The target is the ligand-binding domain of an AsnC/Lrp transcription regulator from Nitrososphaerota. Its site spans helices and a neighbouring strand and is rich in arginine and lysine.

Target sequence: MEKSSVTYAPPEAAFIMINCEMGYELSVEEELRNITGITEIERTIGNYDIVAKVEVQSVKTLRDIITFKIRRIKEVRSTTTLMCIDSTLPMIAQ

The starting binder is an antibody Fv: VH: QVQLQETGGGLVQPGASMKLSCKASGFTITDYIMYWVRQRPGQGLEWVAWIDADTGRTDYNDKVKGRATITRDTSSNTAYLQMSSLTSEDTAVYYCAREDLGLDYWGQGTTVTVSS VL: DIVLTQTPLTLPVSPGQRATISCRASQSLTDQLGNYLQWYQQKPGQPPKLLVYWGSNLFSGVPARFSGSGSGTDFTLTIHPVEPEDFATYFCQQNFMTPQTFGGGTKLEIK

Predicted structure:
Amino acid sequence: MEKSSVTYAPPEAAFIMINCEMGYELSVEEELRNITGITEIERTIGNYDIVAKVEVQSVKTLRDIITFKIRRIKEVRSTTTLMCIDSTLPMIAQ
Amino acid sequence: QVQLQETGGGLVQPGASMKLSCKASGFTITDYIMYWVRQRPGQGLEWVAWIDADTGRTDYNDKVKGRATITRDTSSNTAYLQMSSLTSEDTAVYYCAREDLGLDYWGQGTTVTVSS
Amino acid sequence: DIVLTQTPLTLPVSPGQRATISCRASQSLTDQLGNYLQWYQQKPGQPPKLLVYWGSNLFSGVPARFSGSGSGTDFTLTIHPVEPEDFATYFCQQNFMTPQTFGGGTKLEIK
Repeated sequence: MEKSSVTYAPPEAAFIMINCEMGYELSVEEELRNITGITEIERTIGNYDIVAKVEVQSVKTLRDIITFKIRRIKEVRSTTTLMCIDSTLPMIAQ
Repeated sequence: QVQLQETGGGLVQPGASMKLSCKASGFTITDYIMYWVRQRPGQGLEWVAWIDADTGRTDYNDKVKGRATITRDTSSNTAYLQMSSLTSEDTAVYYCAREDLGLDYWGQGTTVTVSS
Repeated sequence: DIVLTQTPLTLPVSPGQRATISCRASQSLTDQLGNYLQWYQQKPGQPPKLLVYWGSNLFSGVPARFSGSGSGTDFTLTIHPVEPEDFATYFCQQNFMTPQTFGGGTKLEIK
């Protein structure tokens, strides 16, 4: 638990690749902007409609945002999580 | 200690409305998603609705959409389910639950019987 | 909607034996953060009780004879050894995507 006044990068960061129901991309983007912990949102071309960056203090909080906030938007069809890696931590799932 | 208590069940006429209450104690509902789950006699569990008690966002099972409303009152730490146009298909035990690590705490349930 | 199919519907076992209950999902319930599958126990006249969350984590106060395993679309609840108080109905449930759905249940019966 950090008590410093110096700004730190949160210990958990991830990109969430989001696919929406056709025609709902703008409304989903608007809902995403209201979620605490989402720091960047971009609409994209390709296999995903939206990419959101989540920056939070714990894996549980990251899971809660994905499960209880992002995936609870009715027009979200699917999400895929890409974990950001601290350069000092080993990769387990490669 | 975490407790949930449902009230408001009973015998109702077809086409009538009902309002169920879920009083929570031992936690603050605004920290959780609150659920209503029902179980028809001899049947499995069926999600009815949830509310994110912090934001007020809701969603409903298609079977009740348009005639169900889930709400909360943060000052009384209580969630509610109101349903209209009741039919015999709505006869069930209605449970309230909170979601954190899954649906980790449930109430005792309240029975709604729609007379046929 | 994600469909959860439980097998068997009824599982007769004797106390002391192993019971194995399966839950199959119509799409994967696993991502980089783990599994989004829960198991519940329900006895007649009582609310369900959470047993396992995130596929394999025992909820507080649940006896060690219960265990969950699996990933992707295939999940298993194992009870070993079965005790007399374990005869009940067991449900799986997913919270991967709304609507959050339940399996149809498996009734564990005394053989």

Numbering runs sequentially along each chain. Every structure and change in binding here comes from a computer model, and none is measured.

## Trial 1: Arg57, Trp54 and Thr98

Heavy-chain Arg57Phe replaces a salt-bridge partner of target Glu31. Light-chain Trp54Tyr and Thr98Glu replace a ring against target Arg63 and a threonine grazing Arg71 and Arg72. Is this variant predicted to bind more strongly than the starting design, or more weakly?

Far more weakly, so it is dropped. The model finds no reliable binding arrangement. Phenylalanine cannot keep the salt bridge, but any of the three changes could be responsible.

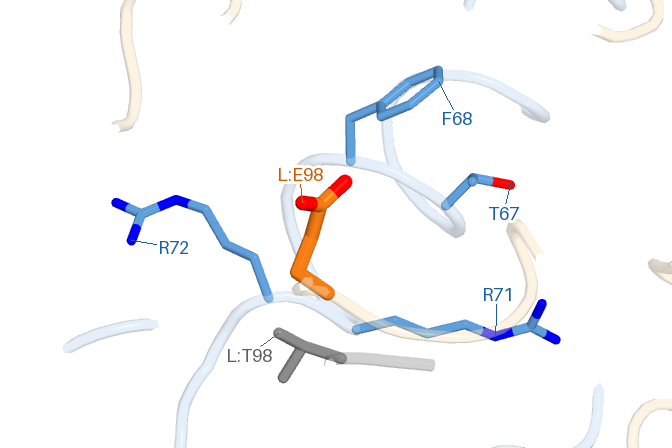
Light-chain Thr98Glu near target Arg71 and Arg72, with the old side chain gray, the new one orange and target residues blue. Here and below, any dashes link polar atoms that lie close in one sampled model; the text goes by what most predictions agree on, which may be fewer bonds.

## Trial 2: Light-chain Asp31

Light-chain Asp31 forms a salt bridge with target Arg71. Suppose we claim that Asp31Glu impairs predicted recognition. True?

Not true; it improves, and this becomes the running best. Glutamate keeps the bridge and adds a hydrogen bond to target Thr81, which light-chain Leu33 now also touches. The extra methylene probably lets the same charge reach both partners.

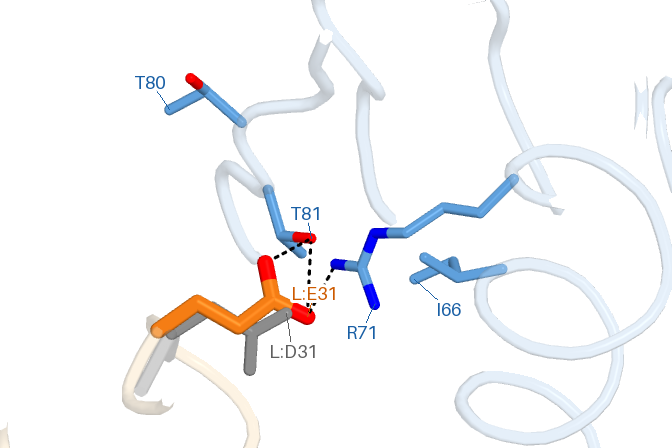
Light-chain Asp31Glu beside target Arg71 and Thr81.

## Trial 3: Heavy-chain Thr58

Heavy-chain Thr58 has no steady target contact. Should we expect Thr58Trp to leave binding intact, or change it?

Leave it about intact, and the running best stands. Tryptophan finds no lasting partner either, which likely explains the indifference.

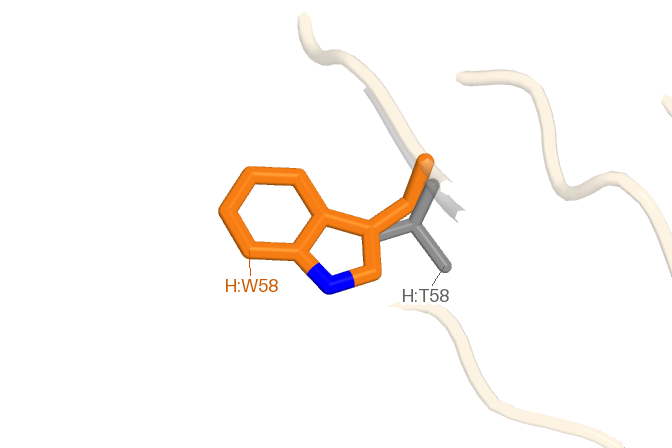
Heavy-chain Thr58Trp, with no target residue close enough to draw.

## Trial 4: Trp50, Asn35 and Met97

Heavy-chain Trp50 rests against target Arg72, light-chain Asn35 hydrogen-bonds through its backbone to Arg63, and light-chain Met97 lies against Arg71. Is predicted complex formation favoured or disfavoured by Trp50Asp, Asn35Gln and Met97Asp together?

Disfavoured, so none is kept. Gln35 preserves the backbone bond, but Asp97 loses contact. Heavy-chain Asp50 and Asp59 now pair with target Arg72, while heavy-chain Glu99 loses its bridge there. The new charge pairs may not repay the lost nonpolar contact.

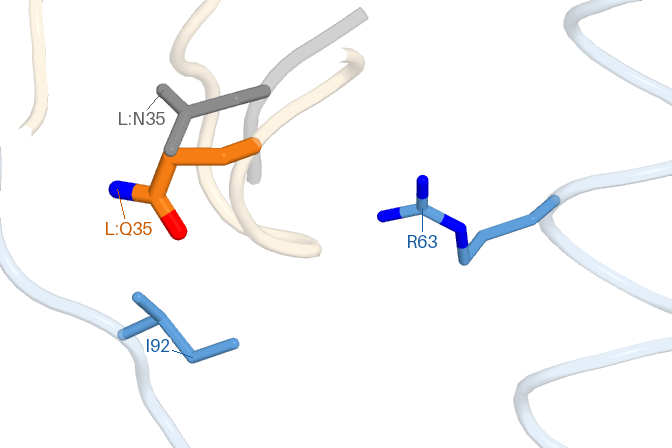
Light-chain Asn35Gln near target Arg63 and Ile92.

## Trial 5: Heavy-chain Asp100

Heavy-chain Asp100 bridges to target Lys60 but also sits near the like-charged Asp64. If we swap in Asp100Thr, is the binder predicted to hold on any differently?

Yes, it loses hold badly, and the change is discarded. No dependable complex emerges. The attraction to Lys60 may matter more than the repulsion from Asp64.

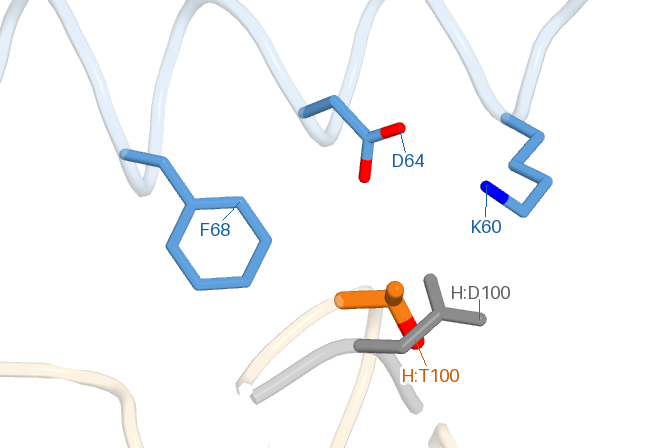
Heavy-chain Asp100Thr near target Lys60, Asp64 and Phe68.

## Trial 6: Heavy-chain Asp100 again

Asp100Ile puts a hydrophobic side chain in place of that same heavy-chain partner of target Lys60. Does the model make it a stronger binder than the running best, or a weaker one?

A much weaker one, again without a trustworthy structure, so aspartate stays. Both replacements are uncharged and beta-branched, so either lost charge or altered loop shape could be the cause.

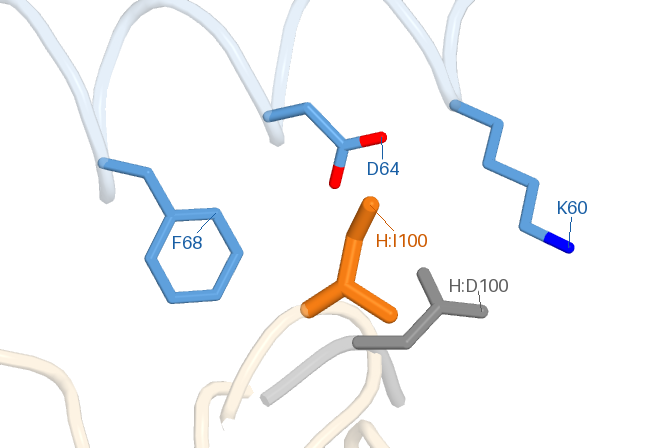
Heavy-chain Asp100Ile near target Lys60, Asp64 and Phe68.

## Trial 7: Thr58, Trp54 and Ser56

Heavy-chain Thr58Trp comes with light-chain Trp54Gln and Ser56Thr. Of the old residues, only Trp54 has a steady contact, with target Arg63. Is it true that this set would impair predicted recognition?

No, it improves, and all three enter the running best. Gln54 still lies against target Arg63, Trp58 brushes Lys74, and Thr56 has no steady partner. Light-chain Tyr36 gains a hydrogen bond to target Arg71, while heavy-chain Leu101 leaves Lys60. Thr58Trp alone was neutral, so the gain probably involves the light-chain changes, though neither is isolated.

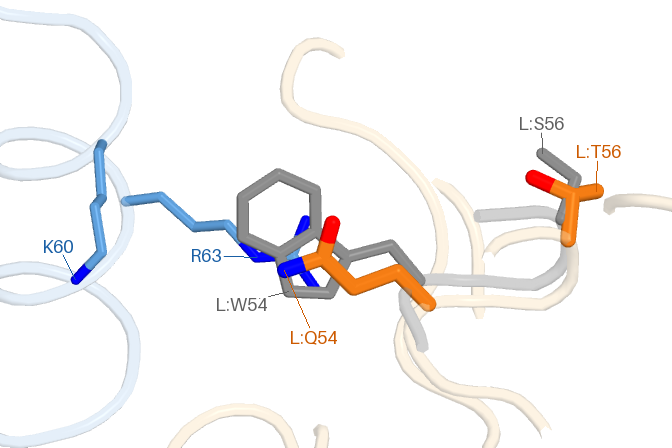
Light-chain Trp54Gln and Ser56Thr, with target Lys60 and Arg63.

## Trial 8: Trp50, Arg57 and Asn35

Heavy-chain Trp50Asp and Arg57His alter residues touching target Arg72, Glu31 and Ile73. Light-chain Asn35Gln alters one whose backbone bonds to target Arg63. Should we expect binding to stay intact, or change?

Change, much for the worse, so the set is dropped. Gln35 keeps its bond, and Asp50 again pairs with target Arg72 as heavy-chain Glu99 lets go. His57 makes no steady contact, and the light-chain Tyr36 hydrogen bond disappears. Losing Arg57's reach and charge plausibly compounds the disturbance around Arg72.

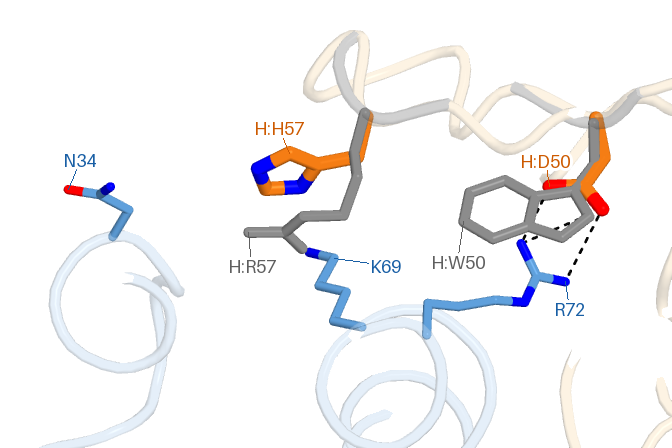
Heavy-chain Arg57His and Trp50Asp near target Asn34, Lys69 and Arg72, with the old binder laid onto the new pose.

## Trial 9: Heavy-chain Asp31

Heavy-chain Asp31 has no lasting target contact. Does Asp31Ser favour or disfavour the predicted complex?

Neither, so it is not adopted. Serine also stays clear of the target, suggesting that charge matters little here.

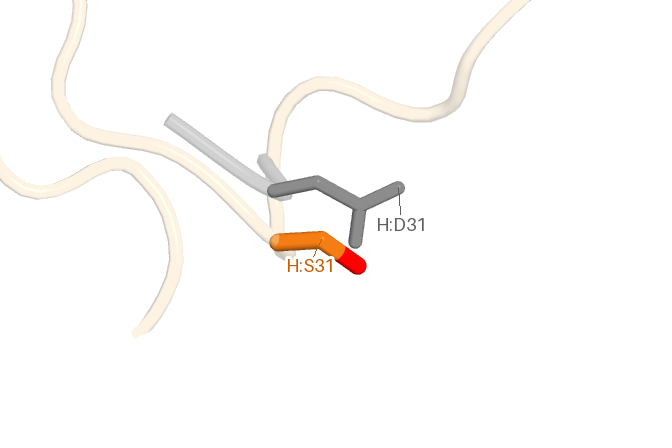
Heavy-chain Asp31Ser, with no target residue near enough to show.

## Trial 10: Ile33, Trp58 and Tyr36

Heavy-chain Ile33 touches target Phe68 and Arg72, and heavy-chain Trp58 grazes Lys74. Light-chain Tyr36 contacts target Arg63 and Thr67 and hydrogen-bonds to Arg71. With Ile33Trp, Trp58Gln and Tyr36Gln, does the modelled grip differ?

Yes, it is far weaker, and the running best stands. The model cannot place the binder reliably. Trp33 may crowd the helix, or Gln36 may fail to replace the ring's contacts; this trial cannot separate the changes.

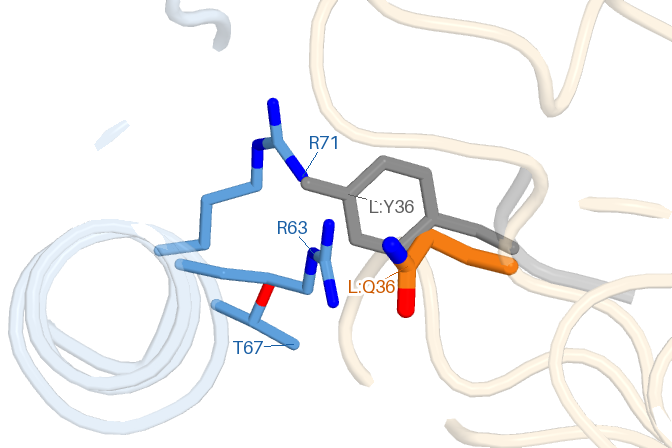
Light-chain Tyr36Gln beside target Arg63, Thr67 and Arg71.

## Trial 11: Light-chain Asn95

Light-chain Asn95 lightly touches target Thr67, Phe68 and Arg72. Is the Asn95Tyr variant predicted to be stronger than the running best, or weaker?

Far weaker, and it is set aside. No convincing arrangement appears, perhaps because the ring needs more room than this spot offers.

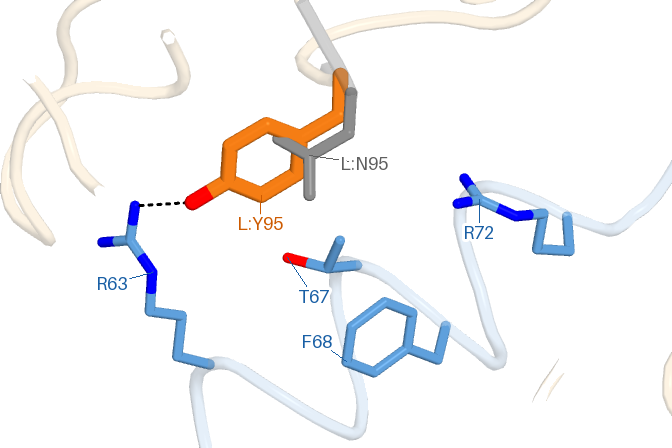
Light-chain Asn95Tyr near target Thr67, Phe68 and Arg72.

## Trial 12: Light-chain Asn95 again

Asn95Asp keeps the size of this light-chain residue, with its slight contacts to target Thr67, Phe68 and Arg72, but adds charge. Predicted recognition would suffer: true?

True, so asparagine stays. Aspartate skims target Thr67 and Arg72 without forming a salt bridge, and heavy-chain Ile33 loses contact with Arg72. Taken with tyrosine, this suggests a position suited to a small, neutral side chain.

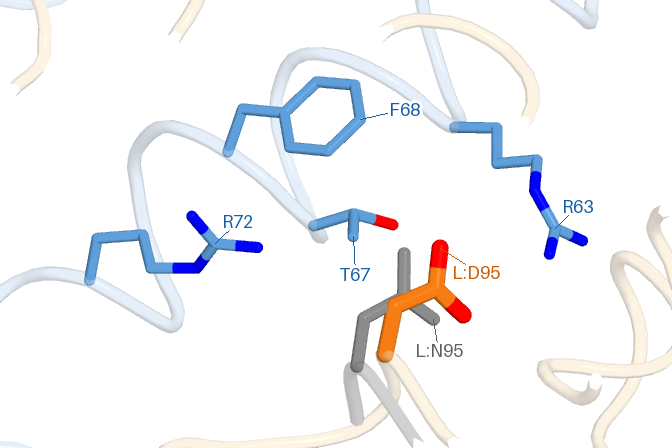
Light-chain Asn95Asp near target Thr67, Phe68 and Arg72.

## Trial 13: Trp58, Glu31 and Gln54

Heavy-chain Trp58Thr and light-chain Glu31Asp and Gln54Trp restore starting residues. The outgoing ones contact, respectively, target Lys74 (faintly), Arg71 and Thr81, and Arg63. Should we expect binding to hold steady, or change?

Change, sharply for the worse, so the reversals are rejected. Asp31 keeps its bridge but loses the hydrogen bond to target Thr81. Light-chain Tyr36 loses its bond to target Arg71, and heavy-chain Ile33 leaves Arg72. Light-chain Thr56 remains, so it apparently cannot sustain the earlier gains alone.

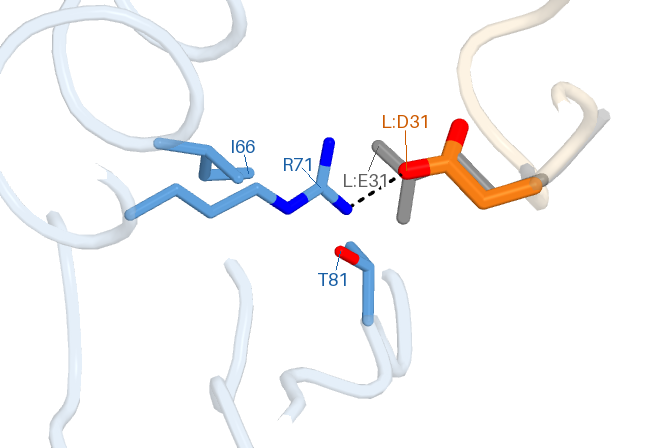
Light-chain Glu31Asp beside target Ile66, Arg71 and Thr81.

## Trial 14: Light-chain Gly34

Light-chain Gly34 only just reaches target Arg63. Is the predicted complex favoured or disfavoured by Gly34Pro?

Strongly disfavoured, with no credible placement, so glycine stays. Proline restricts the backbone and may distort the loop where light-chain Leu33 and Asn35 make backbone hydrogen bonds to target Arg63.

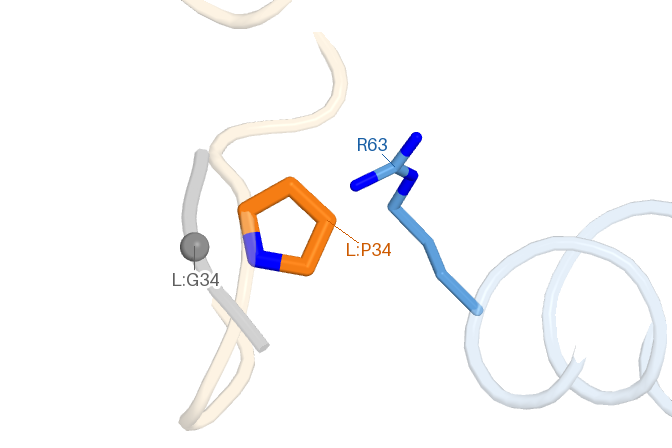
Light-chain Gly34Pro beside target Arg63.

## Trial 15: Light-chain Met97

Light-chain Met97 lies against target Arg71. If we swap in Met97Tyr, is the binder predicted to hold on any differently?

Yes, it holds on better, and the change is kept. Tyrosine retains the Arg71 contact, reaches target Ser78 and hydrogen-bonds to the backbone of Thr79. Heavy-chain Asp54 also gains a salt bridge to target Lys69. A long side chain with a polar tip probably spans helix and strand in a way that neither methionine nor the short aspartate does.

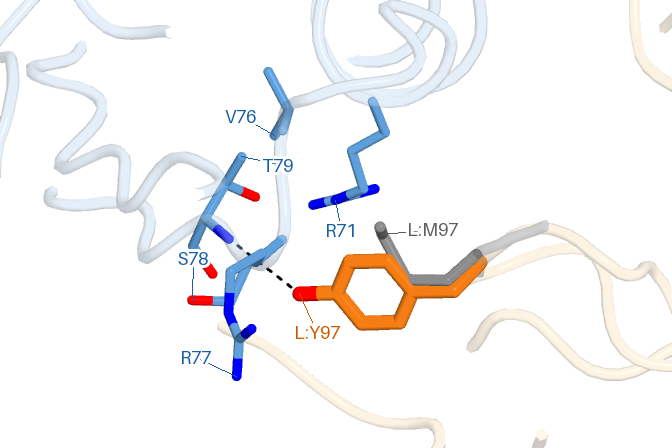
Light-chain Met97Tyr beside target Arg71, Ser78 and Thr79.

## The overall best design

The best design carries heavy-chain Thr58Trp and light-chain Asp31Glu, Trp54Gln, Ser56Thr and Met97Tyr. It is predicted to bind far better than the start, with a confidently modelled interface.

Final sequence: VH: QVQLQETGGGLVQPGASMKLSCKASGFTITDYIMYWVRQRPGQGLEWVAWIDADTGRWDYNDKVKGRATITRDTSSNTAYLQMSSLTSEDTAVYYCAREDLGLDYWGQGTTVTVSS VL: DIVLTQTPLTLPVSPGQRATISCRASQSLTEQLGNYLQWYQQKPGQPPKLLVYQGTNLFSGVPARFSGSGSGTDFTLTIHPVEPEDFATYFCQQNFYTPQTFGGGTKLEIK

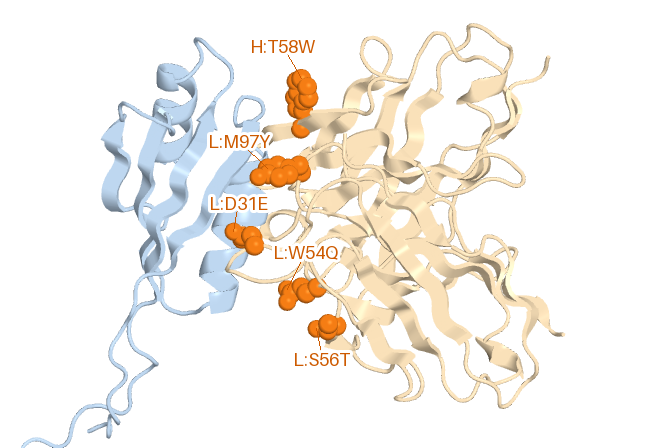
The final complex, with the target pale blue, the binder pale orange and side chains that differ from the start as orange spheres.

## What this target wants

The predictions favour meeting the target's arginines with both charge and close packing. Target Arg71 takes a long acid at light-chain 31 and aromatic rings at 36, 96 and 97, with Glu31 and Tyr97 also bonding to the strand. Target Arg72 takes heavy-chain Glu99, with Ile33 and Trp50 alongside. Target Arg63 is held by the backbone of light-chain Leu33 and Asn35, with Gln54 against it.

Around these, heavy-chain Asp52 and Asp54 pair with target Lys69, Asp59 with Lys74, and Arg57 with Glu31. The predictions also favour keeping heavy-chain Asp100, although its bridge to target Lys60 is not evident in the final model.

They disfavour proline at light-chain 34, bulk or negative charge at light-chain 95, and threonine or isoleucine at heavy-chain 100. Replacing heavy-chain Trp50 or Arg57 also looks costly, though both were changed only in combinations. Even on this basic surface, an added acid is no guarantee of stronger predicted binding.